The target was the energy transducer TonB from Desulfovibrio sp.

Target sequence: MEAPDTTVGGGGLNDVYMGQVMLAVRPNWSFTSATRLNLVCVVRVKVNLQGEVEKVDVTQSSGNAQYDSSAANAIWRTSRAGAFPPPPSEQYTELDLVFTLNELMGR

Starting nanobody, numbered sequentially along the chain: QVQLQESGGGLVQAGGSLRLSCAASGSSISTLDMGWYRQAPGKLRELVAAIDSDGGTNYADSVKGRFTISRDNAKNTVYLQMNSLKAEDTAVYYCNALRERWFYAILYWGQGTQVTVSS

Computed backbone of the complex, before any changes:
């Protein structure tokens, strides 16, 4: 069994670009639930240098399939709208984005 | 940077109990949301229990009434008391810490501890 990565999200220039990405994605992200759980999923995104999303994979499930799909769908909608920020270089073309329900709900 | 180390796993008979501990270092957990996840072979990792920085707790339906999460900020440690264990509780259990910023979140994970429940 291989140990999971110990830190997901954050760090350096990656923090700036990741913040820009999440700001662009948030308007296209919706999920309705009465759950009190802070659902958290991680989505791996492959994007080209022009900002076109090529692949979206939920790599760490929240345990709620509808929530996981909402995060993936938000990314696709952002790309289709032409709003996904182009990566600043080749090293940022594969991203691990952390989606938390508390962040979506503003709580 | 937060580093997390789980302990307390092992082999236990169905109906038995275990207490998992998660010791944090590198930063205080007092402002972090903490949680326990588990991953069984061939399955995705799933939330078991969470405790926010204010002490609010939430549990997966499958463990409500059997598991209790708690935190001791003075010891920088989070616990999972696991009672009435069942075979389906067999998994690697991971501690995590969640730091939320204005535009994104950072997850920190431990290395995991194996819990095996025999029937």

All structures and binding outcomes described here were computed predictions, not measurements.

Design 1 introduced N58W, L98Q, W102Y and Y108L into the starting nanobody and was predicted to be strongly deleterious. In the parent sequence, CDR2 residue N58 lay against target R36 and L37, while in CDR3, L98 met target T100, Y108 met target T7, and W102 only grazed the surface. The variant could not be placed reliably, so the responsible change remained unknown.

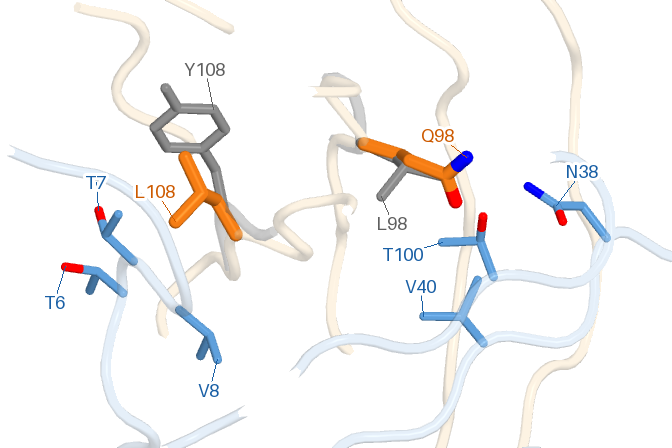
Y108L and L98Q laid onto the earlier pose near target T7, V40 and T100, with old side chains gray, new ones orange and target residues blue. Each close-up shows one of several predicted models, with close polar atoms joined by dashes; the text counts only contacts that most of the models share.

Design 2, with D33N, N58D, F103I and L107T, came out behind in the prediction. Binder F103 had rested on the target helix at G19 and L23. Binder L107 had covered target strand residues V40 and V98 and made a backbone hydrogen bond with target V8. Shrinking both side chains may have cost hydrophobic contact, but no dependable pose emerged to show it.

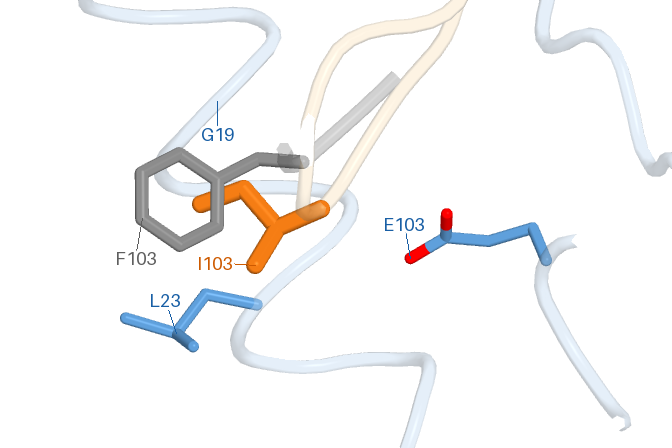
F103I with target G19, L23 and E103.

Design 3 combined N58D, I106H, L107Y and Y108T and was predicted to be damaging. Binder positions 106 to 108 had run along the target's N-terminal stretch, from T7 to G10. Replacing that whole run may have disturbed the pairing, although the pose was uncertain and N58D also put a charge beside hydrophobic target L37.

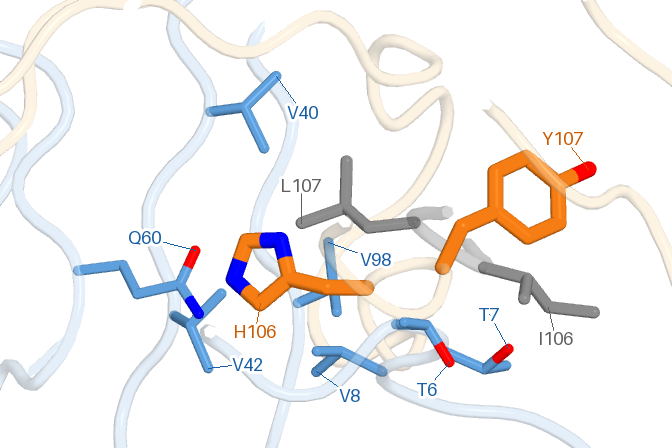
L107Y and I106H laid onto the earlier pose near target V8, V40, Q60 and V98.

Design 4 carried G56L and F103N, a pair predicted to be beneficial. Binder N103 kept the phenylalanine's contacts with target G19 and L23 and added a hydrogen bond to the G19 backbone. Glycine leaves a helix backbone exposed, which may suit a small amide. Position 56 had no stable target contact before or after, but its contribution could not be excluded. This design became the parent sequence.

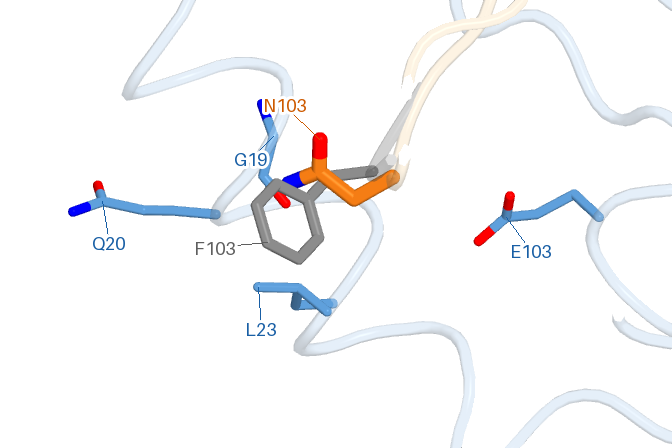
F103N with target G19, Q20 and L23.

Design 5, with Y104R, A105V, L107V and Y108W, fell far behind in the prediction and had no reliable pose. Binder Y104 had hydrogen-bonded to target D15, and A105 and L107 had shared target V98. Arginine could in principle pair with D15, but any such benefit did not rescue the set. The two branched valines may have fitted the target strand poorly.

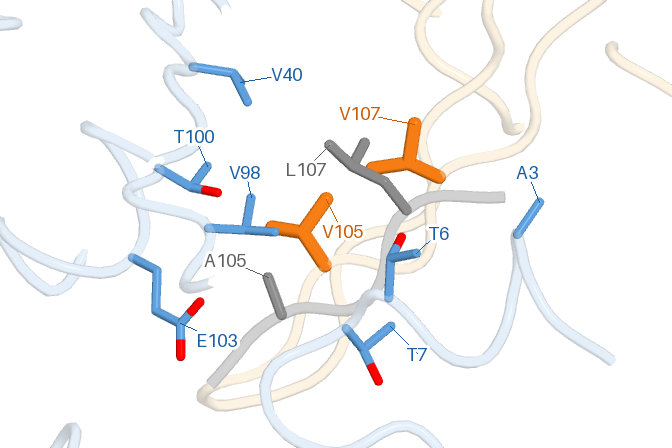
L107V and A105V with target V40, V98 and T100.

Design 6 made T57M and Y104H and was predicted to be neutral. Binder H104 preserved the hydrogen bond to target D15 and settled against helix residues G19 and M22, while M57 brushed target L37. Binder R101 also gained a salt bridge with D15. Histidine thus appeared a workable replacement for tyrosine, but the added contacts brought no net gain and the parent sequence stayed.

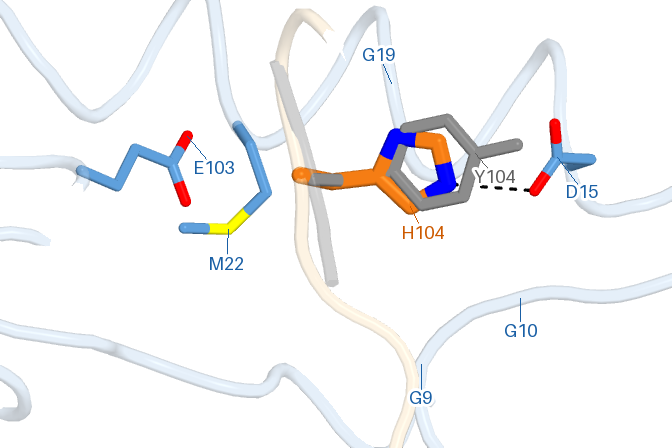
Y104H with target D15, G19 and M22.

Design 7 joined T57M and Y104H with W102L and L107Q, and came out ahead in the prediction. The pose shifted. Binder Q107 gave up the leucine's contact with target V40 and its backbone bond to V8, stayed against V98, and hydrogen-bonded to target Q60, as did framework Y37. Binder H104 bonded to target D15 and touched M18 and M22, R101 formed the salt bridge with D15, and L102 remained peripheral. Binder N103 lost its bond to target G19, and Y108 and W109 let go of target T7 and T6.

Since T57M and Y104H alone had been neutral, the gain probably required W102L, L107Q or both. Glutamine can donate and accept hydrogen bonds, making it a plausible partner for target Q60. All four substitutions entered the parent sequence.

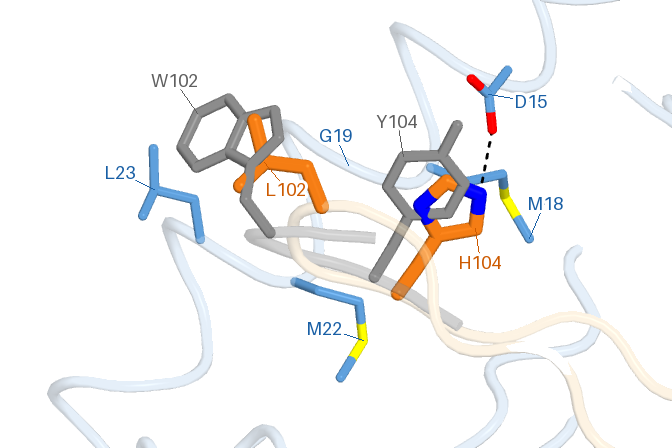
Y104H and W102L with target D15, M18, G19 and M22.

Design 8, with E100L and H104W, was predicted to be highly damaging. Binder E100 had hydrogen-bonded to target N38 and T100, despite lying near the like-charged target E103. Leucine could remove that repulsion but could not make the bonds, and tryptophan may have been too bulky for the histidine's site by target D15. With no trustworthy pose, these explanations could not be separated.

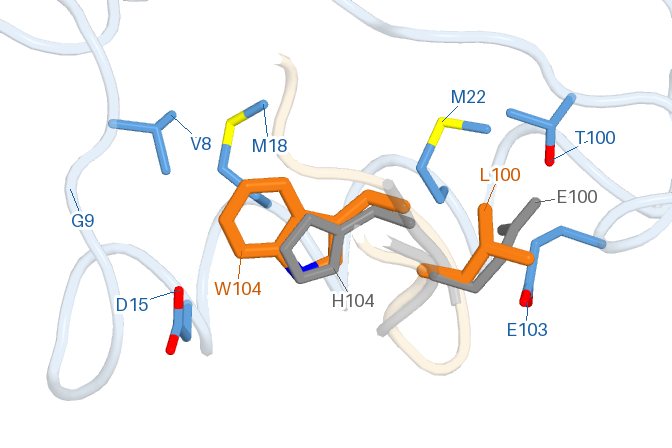
H104W and E100L with target D15, M18, T100 and E103.

Design 9 introduced N58V and A105I and came out far behind in the prediction. Binder N58 had touched target L37, and A105 had touched target V98. Both partners are hydrophobic, yet more hydrophobic side chains did not help. The pose was unresolved, so crowding where the small alanine had sat was only one possibility.

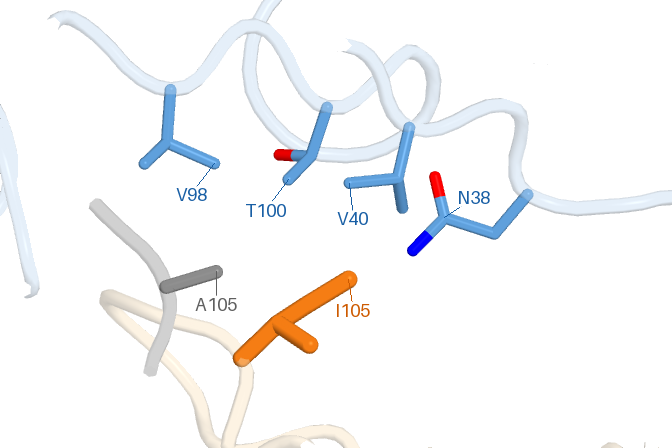
A105I with target V40, V98 and T100.

Design 10 combined D33N with the reversions N103F, H104Y and Q107L, and was predicted to be severely deleterious. No convincing complex was obtained. In the parent sequence, CDR1 residue D33 had hydrogen-bonded to target N38, and Q107 to target Q60, a bond that a leucine side chain cannot make. The original residues may no longer have suited the shifted pose, though D33N could also have been responsible.

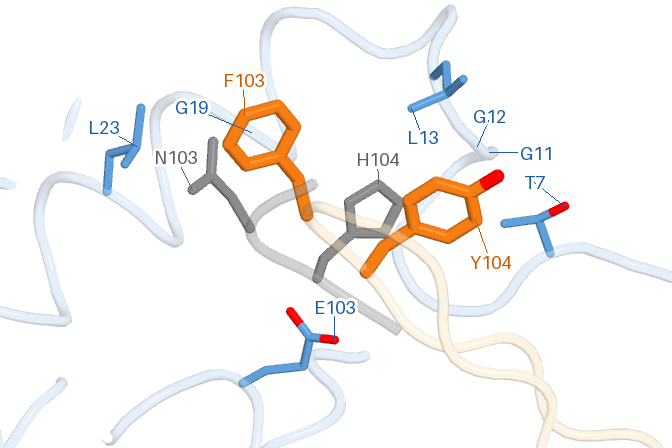
H104Y and N103F with target L13, G19 and L23.

Design 11, with D33T and I106N, was predicted to be deleterious. Binder T33 lost the aspartate's hydrogen bond to target N38 and found no other steady partner. Position 106 had no lasting target contact with either side chain. The missing bond was the more visible explanation, although an effect of I106N on the loop remained possible.

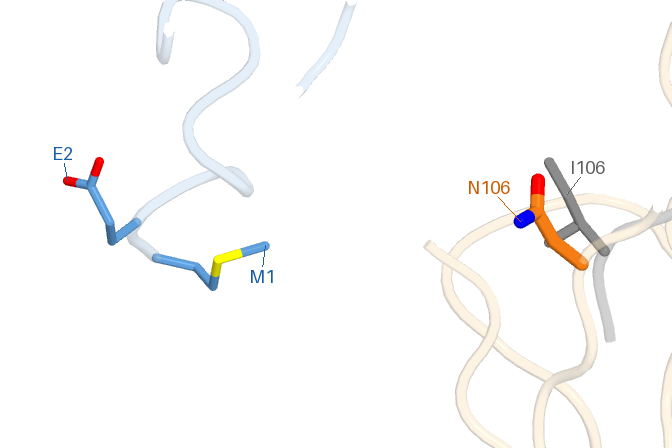
I106N with target M1 and E2.

Design 12 carried N58S, L98Y, R101I and N103D and landed far behind in the prediction, without a credible pose. R101I removed the side chain that paired with target D15, and N103D put an acid where the binder approached target E103. Both moves made CDR3 more negative against an acidic surface. The changes facing target L37 and T100 may also have contributed.

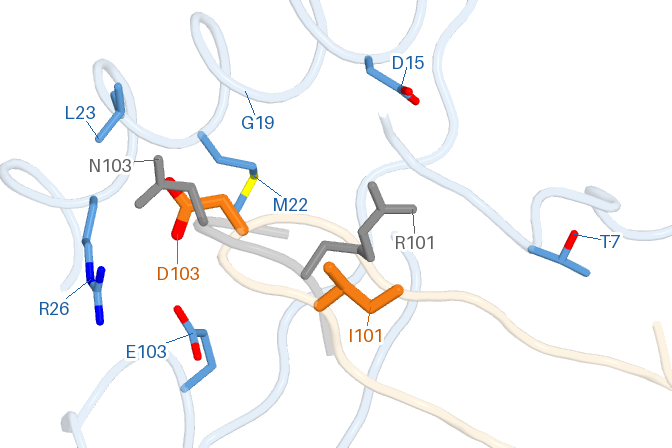
N103D and R101I with target D15, G19, L23 and E103.

Design 13 made R99V and I106V, which were predicted to be strongly advantageous. Neither position held a steady target contact before or after, and binder E100 actually lost its hydrogen bonds to target N38 and T100. The contacts did not explain the gain. Valine favors extended backbones, so a change in the preferred shape of CDR3 was conceivable. Both substitutions were carried into the parent sequence.

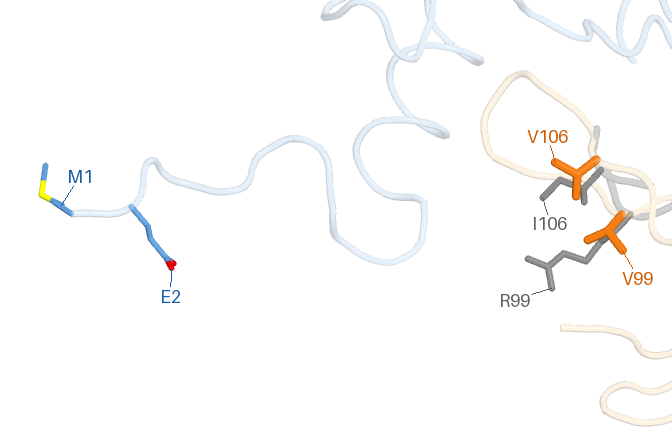
I106V and R99V with target M1 and E2.

Design 14, with L102A and H104S, was predicted to be very damaging and gave no reliable pose. Binder L102 had only skimmed target G19, whereas H104 had bonded to target D15 and lain against M18 and G19. Serine can hydrogen-bond but lacks the ring's reach and surface, which made H104S the likelier cause, though it was not tested alone.

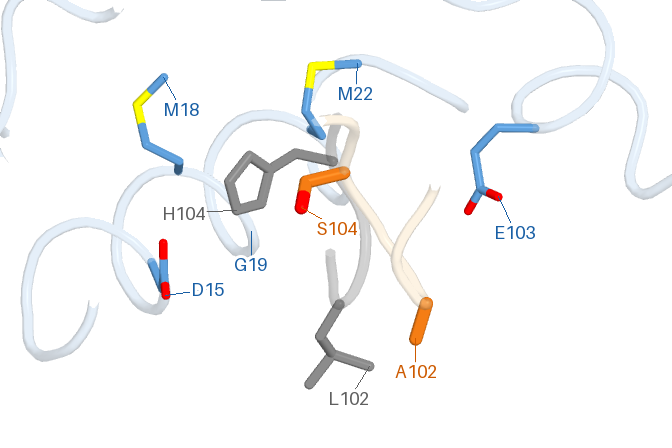
H104S and L102A with target D15, M18 and G19.

Design 15 introduced R101F and N103Y and came out behind in the prediction. Binder F101 traded the salt bridge with target D15 for contact with target L13, while Y103 stayed against target G19 and L23. The pose moved, and binder H104 lost both D15 and M18. Binder E100 regained its bonds to target N38 and T100, which suggested that they were worth less than the hold on D15.

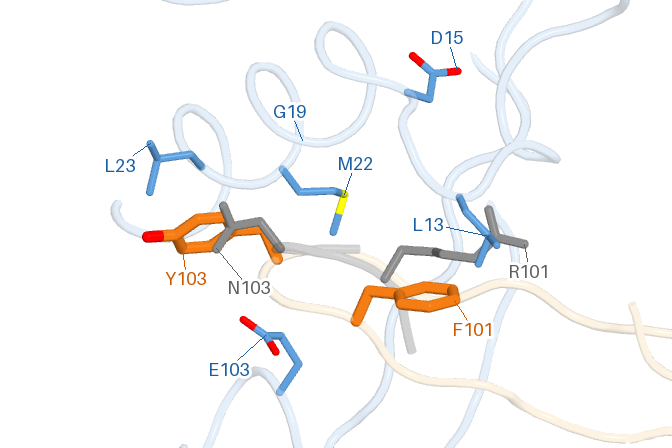
N103Y and R101F with target L13, D15, G19 and L23.

Design 16, with D33H, N58I, L102H and A105R, was predicted to be strongly deleterious. Binder R105 kept contact with target V98 and added a salt bridge to target E103, H102 reached target D15, and I58 stayed on target L37. Binder H33 lay against target N38 and V40 without the aspartate's hydrogen bond, while binder D52 gained bonds to target N38 and N102. However, binder Y37 lost target Q60 and binder L56 lost target L37. The new interactions apparently did not compensate for these losses.

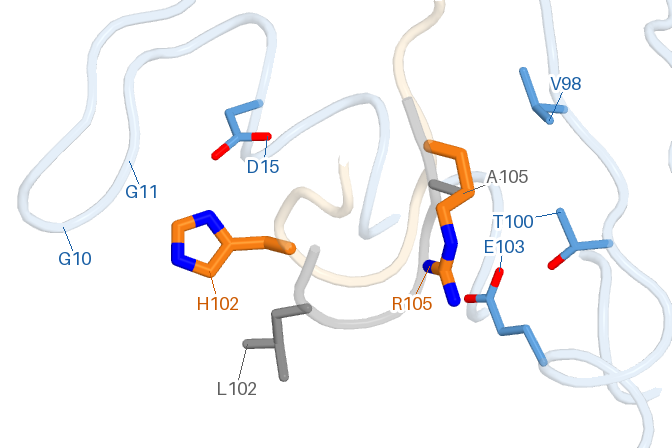
A105R and L102H with target D15, V98 and E103.

Design 13 was the best overall, far ahead of the start in the prediction and with a confidently modelled interface. It carried G56L, T57M, R99V, W102L, F103N, Y104H, I106V and L107Q.

Final sequence: QVQLQESGGGLVQAGGSLRLSCAASGSSISTLDMGWYRQAPGKLRELVAAIDSDGLMNYADSVKGRFTISRDNAKNTVYLQMNSLKAEDTAVYYCNALVERLNHAVQYWGQGTQVTVSS

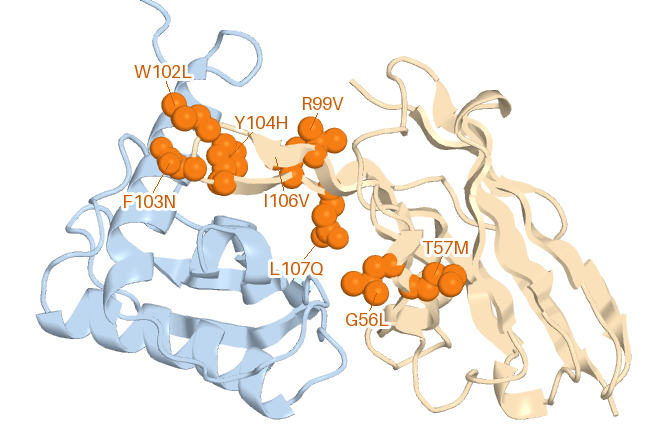
The final complex, with the target pale blue, the binder pale orange and side chains that differ from the start shown as orange spheres.

The predictions favored a binder that held both the target's helix and its neighboring strands. On the helix, target D15 was best served by a cation at binder position 101 and a compact hydrogen-bonding ring at 104, with a small neutral amide at 103 against target G19 and L23. On the strands, target Q60 took hydrogen bonds from binder Y37 and Q107 and contact from W109, while a small A105 and hydrophobic L98 met target V98 and T100. At the target loop, binder D33 bonded to N38, L56 covered R36 and L37, and N58 also touched L37. Valines at binder positions 99 and 106 were favored as a pair, without steady target contact.

The predictions argued against giving up the D15 or Q60 interactions, replacing binder D33 or N58, enlarging A105, or putting tryptophan, serine or arginine at 104. Each of these changes came with others, so the cautions applied most firmly to the combinations tried.